The target was a type II toxin-antitoxin system RelE/ParE family toxin from Enterobacterales: MSSYTLRFTRTAEVCLFDIESFKTSTMGTALAARFVDDLFDIIVNSLEADPFRYRYNIELLELGLEAREYLTPQGYRVLYGIDDNVVDVWLILHTRQDIETALWRHMMFR

The starting design was a 67-residue helical minibinder: MSRIEELREQIKRLFRYLRENVGEFFADDPERAERIAANMDEILAGYDEAELELFAAFYLHLVERAQ

Co-folded model of the target and the binder:
């Protein structure tokens, strides 16, 4: 049984912060923090269990990037890569968000 | 040269190409393009290798689409 180390990139952390900020405006600080904690936990648990279970994202694969996508029950698309026993989570987007627009946003901010 | 250093150099070349040859690339915020160009080394130093792989792939896609 393989053991995996999950890492969240700084970009993925910004994604979580953005989600929390949006949720705070609609449900308040305490509930938004819990929402993001629950989202974080399900991502970690699902990807640690079997990071190869989820298929490649076609849009990113066409860019030449072997990124896989996990669709969470909360409606988020988690884009991540695997290298040896390390799982790098790159982006966490609502499934209605456009991936190129999100990439543009994160690249242009930094 | 390490992989991370190679990625940083690749992104700088691709960004320069986009600025010089794809006029609409930063058309809606040209001041931001100037700030990024002026601070590119500091900006790139703030990303890890996994993030640089993502950004390099995206920049290359934009360049290829422009050609």
């Amino acid at each position: 049984m393989s053991s995996y180390t999950l890492r969240f990139t700084r970009t993925a952390e910004v994604c979580l912060f953005d989600i929390e900020s949006f949720k705070t405006s609609t449900m308040g600080t305490a509930l938004a923090a819990r929402f993001v904690d629950d989202l974080f936990d399900i991502i970690v648990n699902s990807l640690e269990a079997d990071p190869f279970r989820y298929r490649y994202n076609i849009e990113l694969l066409e860019l030449g990037l072997e990124a896989r996508e996990y669709l969470t029950p909360q409606g988020y698309r988690v884009l991540y890569g695997i290298d040896d026993n390390v799982v790098d989570v790159w982006l966490i987007l609502h499934t209605r968000q456009d991936i190129e627009t999100a990439l543009w946003r994160h690249m242009m901010f930094r | 040269m390490s992989r991370i250093e190679e990625l940083r150099e690749q992104i700088k070349r691709l960004f320069r190409y986009l600025r010089e040859n794809v006029g609409e690339f930063f058309a809606d915020d040209p001041e931001r393009a100037e700030r990024i160009a002026a601070n590119m080394d500091e900006i790139l130093a703030g990303y890890d290798e996994a993030e640089l792989e993502l950004f390099a792939a995206f920049y290359l896609h934009l360049v290829e689409r422009a050609q």

The site centered on a helical stretch near the target's C-terminus, where L103, W104, M107, M108 and F109 lay between charged E100 and R110. It also took in T9, R10 and T11, L63 and L65, and the strand residues D88 and W90.

Every structure and every effect of a swap was computed, not measured. Each trial was compared with its parent, the best design up to that point. The first parent was the starting design, which could not be placed reliably on the target.

## Trial 1: Positions 55 and 59

Introducing F55->Y/Y59->F into the binder increased its predicted affinity, and the variant became the parent. A defined complex emerged, with both of these helix 4 residues in the interface. Y55 lay against target L103 and M107 and hydrogen-bonded to the L103 backbone, while F59 rested on target W104 and M107.

The pair plausibly put a hydroxyl where it had a partner and removed one from a greasy patch, though neither swap was tested alone.

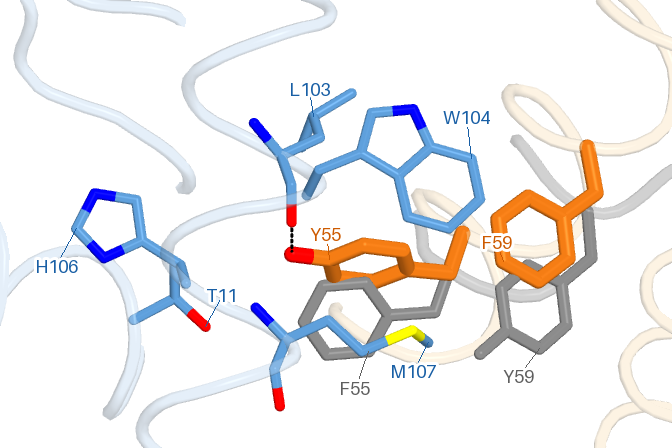
F55->Y/Y59->F near target L103, W104 and M107, with old side chains in gray, new ones in orange and target residues in blue. The close-ups each come from a single predicted structure, whose polar contacts are dashed; some don't hold up in repeat predictions, and the text doesn't count them.

## Trial 2: Position 47

With Y47->M, the binder was predicted to hold the target more tightly, and the swap was kept. This loop residue leaned on target R110 both before and after. Elsewhere, binder M40 picked up target M107, while binder F15 lost target W104. Flexible methionine may have fitted along the arginine more easily than a rigid ring, letting nearby side chains settle.

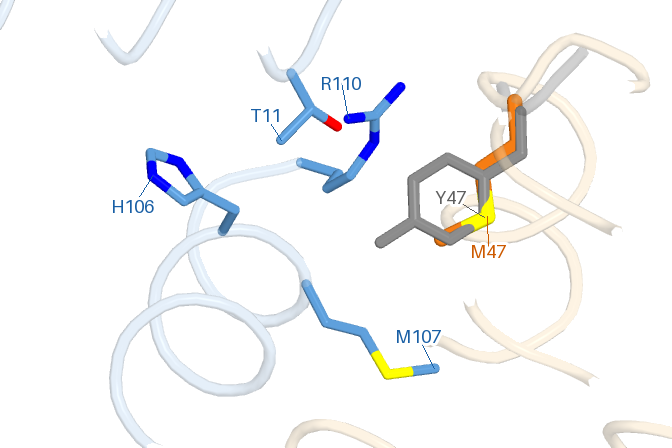
Y47->M with target T11, H106, M107 and R110.

## Trial 3: Position 62

L62->Y destabilized the modelled complex and was dropped. In helix 4, leucine had touched target W104. Tyrosine instead met target E100 and hydrogen-bonded to it, and binder R65 lost its salt bridge to that glutamate. The new hydrogen bond apparently did not repay the loss of a nonpolar contact and a charge pair.

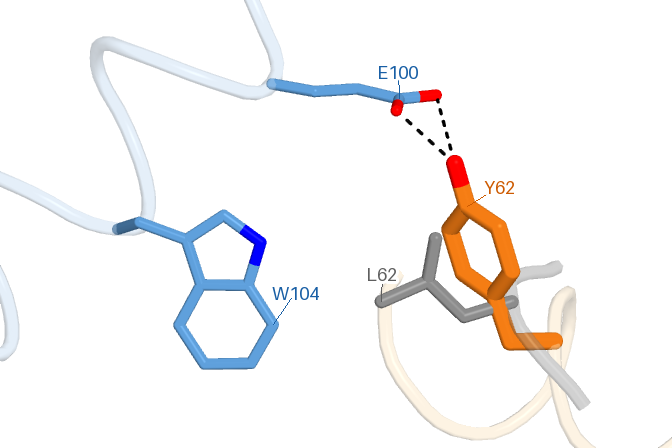
L62->Y with target E100 and W104.

## Trial 4: Positions 35 and 61

Introducing R35->L/H61->I lowered the predicted affinity, so the parent stayed. Locally, both swaps added contact. L35 in helix 3 sat against target M108, which arginine had only grazed, and I61 in helix 4 reached target E59 and L60 as well as L63, the histidine's partner.

Other contacts shifted, however. Binder F25 gained target E100 and binder R32 moved from target M108 to R105, while binder F58 and L62 both left target W104. Uncovering that tryptophan may have outweighed the gains.

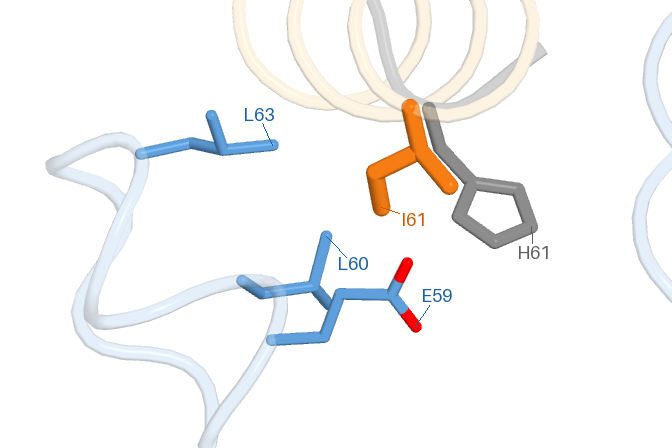
H61->I with target E59, L60 and L63, the old binder superposed on the new pose.

## Trial 5: Position 36

Carrying I36->D, the binder was expected to bind more loosely, and the swap was discarded. From helix 3, isoleucine had nestled among target W104, M107 and M108. Aspartate only brushed M107, and binder M40 lost its contact with that methionine. A carboxylate is costly to strip of water, and this nonpolar patch probably offered nothing in return.

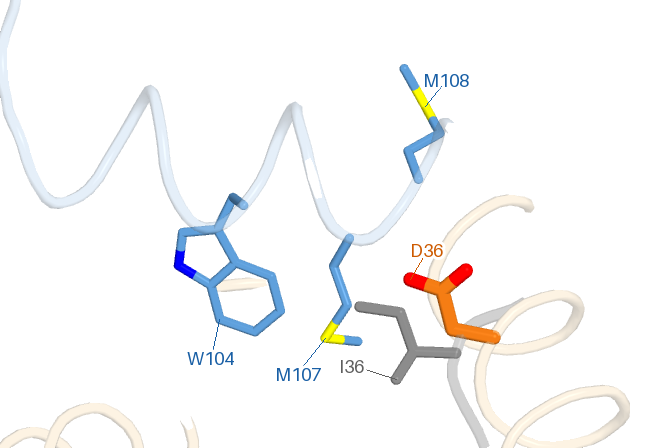
I36->D with target W104, M107 and M108.

## Trial 6: Position 32

R32->I left the modelled complex about as stable as before, and the parent was retained. The helix 3 arginine had lain across target W104 and M108, whereas isoleucine reached only M108. Meanwhile, binder F15 gained target W104, R35 gained target M108 and M47 gained target M107. These changes may have balanced out, and the arginine's charge did not seem essential.

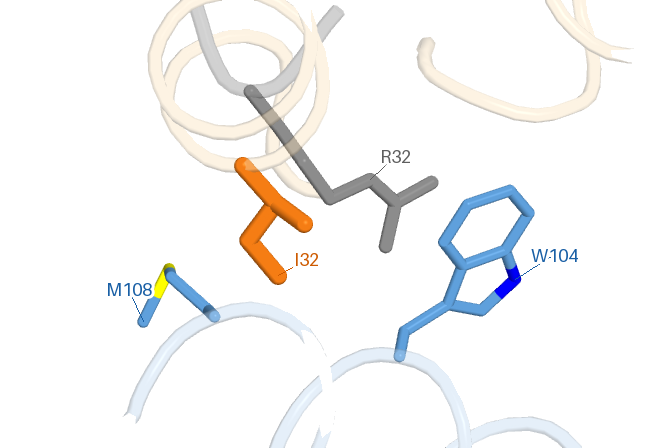
R32->I with target W104 and M108.

## Trial 7: Positions 43 and 59

Introducing I43->K/F59->A decreased the computed affinity, and neither swap was kept. In helix 3, isoleucine had rested on target M107 and R110. Lysine still touched M107 and hydrogen-bonded to the backbone of both. Alanine at 59, however, gave up the ring's contacts with target W104 and M107.

Binder I36 also lost target M107, and binder G46 lost its backbone hydrogen bond to target R110. Binder Y55 traded its bond to the target L103 backbone for one to T11. The gap left by the ring was a plausible cause of the decline, but the swaps were not separated.

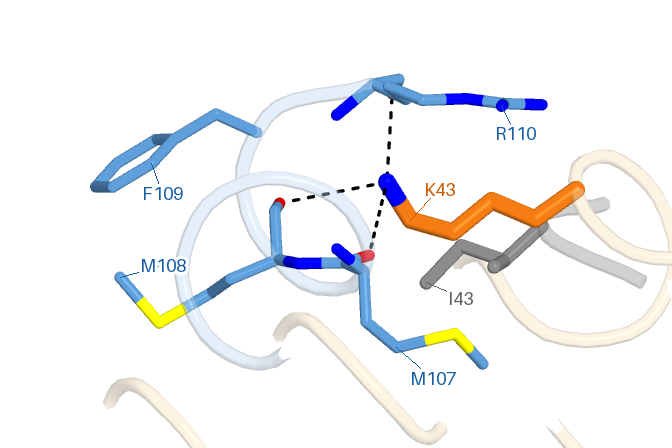
I43->K with target M107, M108, F109 and R110.

## Trial 8: Positions 58 and 59

With F58->R/F59->S, predicted binding was far weaker, and the pair was rejected. F58 had spanned target E100, L103 and W104, and F59 had covered target W104 and M107. The variant had no dependable placement, so its contacts could not be read. Replacing adjacent rings with polar groups likely removed much of helix 4's hydrophobic grip.

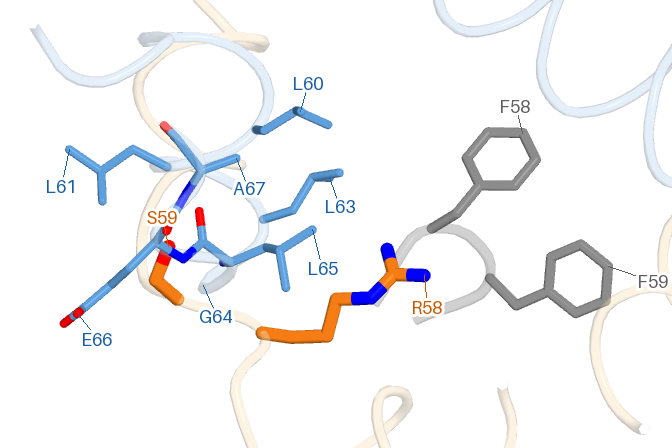
F58->R/F59->S overlaid on the parent's pose, with target L60, L61, L63, L65 and their neighbors.

## Trial 9: Positions 10, 25, 36 and 65

Q10->E/F25->I/I36->V/R65->K stabilized the predicted complex, and all four were carried forward. Position 10, in helix 1, made no lasting target contact with either side chain. I25 in helix 2 kept the phenylalanine's contact with target W104, and K65 in helix 4 preserved the salt bridge to target E100. V36 retained only target M108 among the isoleucine's partners.

Binder R32 gained target F109, while hydrogen bonds from binder G46 to target R110 and from binder Y55 to the target M107 backbone disappeared. These contacts did not readily explain the gain. Still, each interface swap kept its chemical character, unlike the earlier aspartate at 36.

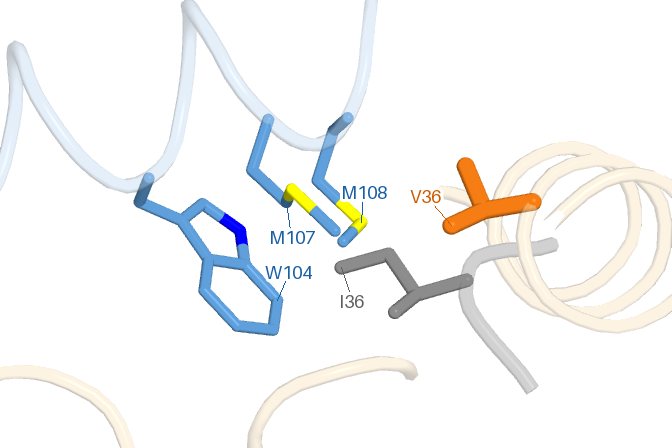
I36->V with target W104, M107 and M108.

## Trial 10: Position 62

Introducing L62->E sharply reduced the predicted affinity, and the parent stood. Leucine's contact with target W104 gave way to a complex too uncertain to interpret. Glutamate would have put a negative charge beside the tryptophan and near target E100. Together with the tyrosine result, this suggested that position 62 preferred a compact, nonpolar side chain.

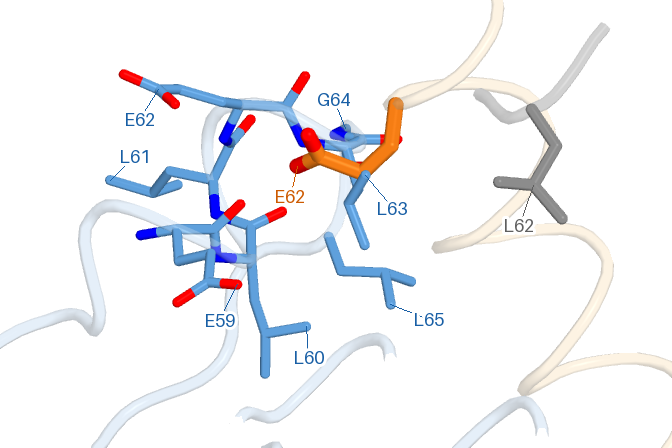
L62->E overlaid on the parent's pose, with target residues E59 through L65.

## Trial 11: Positions 48 and 50

Given D48->G/A50->S, the binder was predicted to bind more tightly, and it became the parent. The loop aspartate had only skimmed target T9, and glycine made no persistent contact. In helix 4, serine kept alanine's contact with target D88 and added hydrogen bonds to target D88 and W90.

A small hydroxyl suited those polar groups, and glycine may have eased the turn into the helix. Either swap, or both, could have supplied the gain.

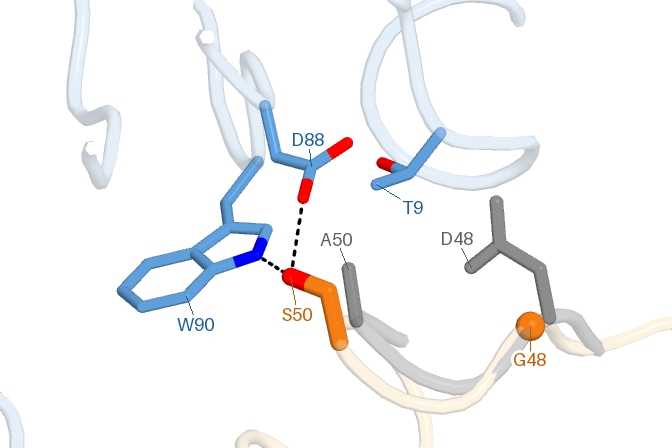
D48->G/A50->S with target T9, D88 and W90.

## Trial 12: Positions 26, 40, 50 and 54

F26->I/M40->Q/S50->A/L54->R greatly destabilized the modelled complex and was set aside. In the parent, F26 in helix 2 had touched target W104, M40 in helix 3 had touched target M107, and L54 in helix 4 had bridged target W90 and L103.

No trustworthy pose remained. The swaps removed the S50 hydroxyl and made hydrophobic positions polar, so several causes were possible.

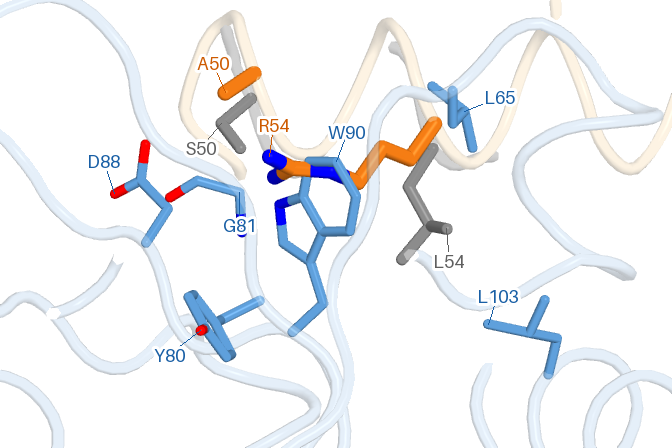
S50->A/L54->R overlaid on the parent's pose, with target L65, D88, W90 and L103 among the residues drawn.

## Trial 13: Positions 32, 40, 47 and 53

Introducing R32->K/M40->F/M47->E/E53->Y caused a large drop in predicted affinity, so the parent was unchanged. R32 had contacted target M108 and F109, M40 target M107, and M47 target R110, while E53 in helix 4 had just reached target L65.

The variant could not be docked with confidence, leaving the cause unresolved. A rigid ring at 40 may have fitted poorly, and any attraction between binder E47 and target R110 was not enough to rescue the combination.

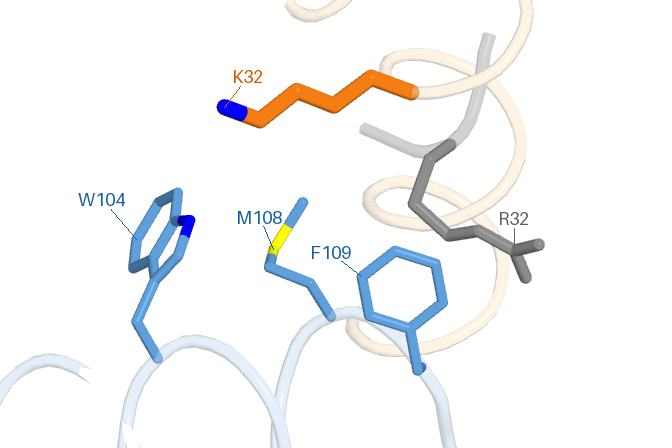
R32->K overlaid on the parent's pose, with target W104, M108 and F109.

## Trial 14: Positions 14 and 62

With L14->D/L62->Q, the binder was expected to bind far more loosely, and the pair was dropped. L14 in helix 1 had made no regular target contact, while L62 had rested on target W104. The variant's placement was unreliable. Glutamine could have weakened the nonpolar contact at 62, but this trial could not distinguish that from an effect at 14.

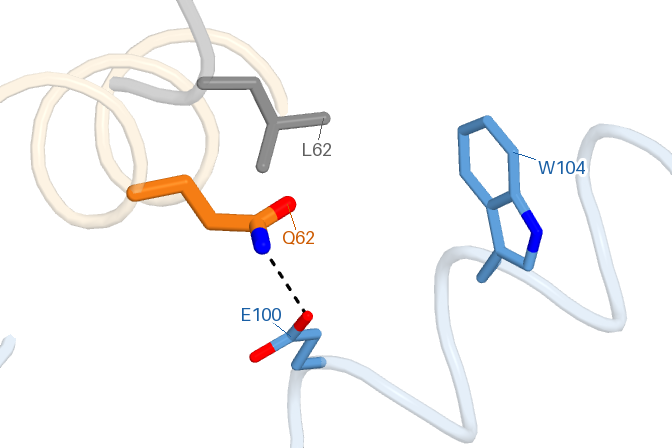
L62->Q with target E100 and W104.

## Trial 15: Position 14

L14->D alone strongly destabilized the predicted complex and was also discarded. Neither side chain touched the target consistently, yet the interface shifted. Binder F15 moved from target M108 to W104, binder R32 lost target F109, and binder Y55 lost its hydrogen bond to target T11. Binder V36 and S50 gained contacts with target M107 and W90, respectively.

The leucine probably supported the binder's own core, where a charge would disturb the helices. Because this swap did so much harm alone, the previous result could not be pinned on L62->Q.

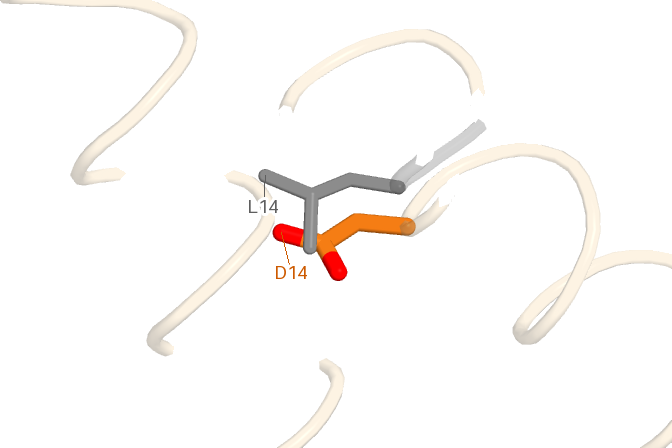
L14->D, with no target residue close enough to be drawn.

## Trial 16: Positions 32, 33, 44 and 57

Introducing R32->F/A33->E/L44->W/A57->V greatly decreased the computed affinity, and the parent remained. In helix 3, R32 had met target M108 and F109, A33 had no sustained target contact, and L44 had lightly touched target M107. A57 in helix 4 had sat against target L65.

No credible pose was found. The added bulk may have crowded the interface or the binder's core, but no single swap could be blamed.

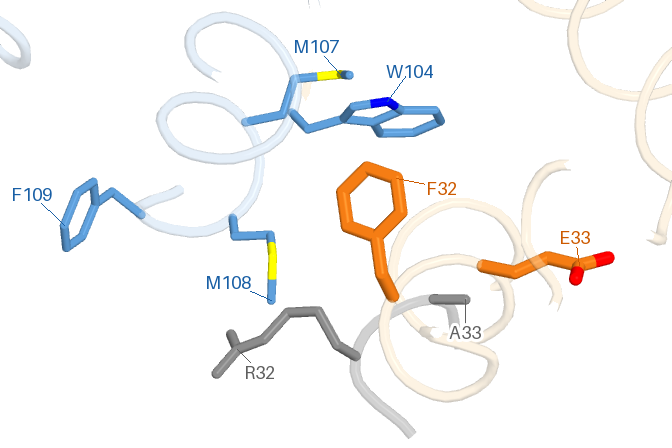
R32->F/A33->E with target W104, M107, M108 and F109.

## What the predictions favored

The best design came from trial 11. It had a confidently modelled interface and was predicted to bind far better than the start. It carried Q10->E/F25->I/I36->V/Y47->M/D48->G/A50->S/F55->Y/Y59->F/R65->K.

Its sequence was: MSRIEELREEIKRLFRYLRENVGEIFADDPERAERVAANMDEILAGMGESELELYAAFFLHLVEKAQ

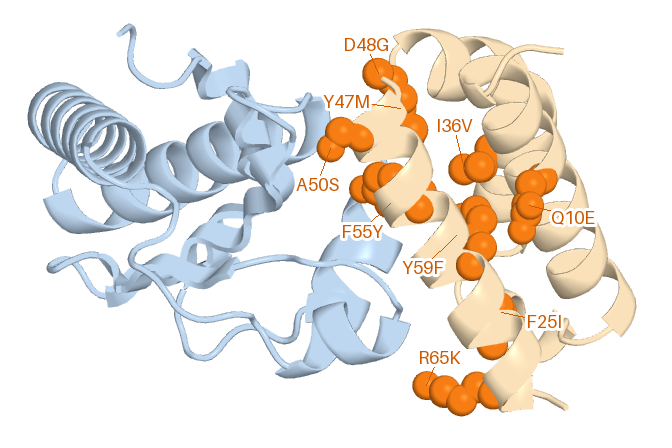
The final complex, with the target in pale blue, the binder in pale orange and side chains that differ from the start as orange spheres.

Above all, the predictions favored nonpolar cover for the target's C-terminal helical stretch. Binder I25, F26, F58 and L62 surrounded target W104. Binder M40, I43, Y55 and F59 covered target M107, and binder F15, R32 and V36 met target M108. Aromatic rings at 55, 58 and 59 and aliphatic side chains at 36 and 62 suited this surface. Alongside it, binder M47 lay against target R110, L54 against target W90 and L103, and A57 against target L65.

Polar groups were favored where they had specific partners. Binder S50 hydrogen-bonded to target D88 and W90, and binder Y55 to target T11. Binder E51 bonded to target T11 and the R10 backbone and formed a salt bridge with target R110. Binder H61 and K65 engaged target E100.

The predictions disfavored acidic residues at 36 and 62, tyrosine at 62, combinations that removed the rings at 58 or 59, and aspartate at 14, even though that position lay outside the interface. New hydrogen bonds did not pay when they came at the cost of contact with target W104 or M107.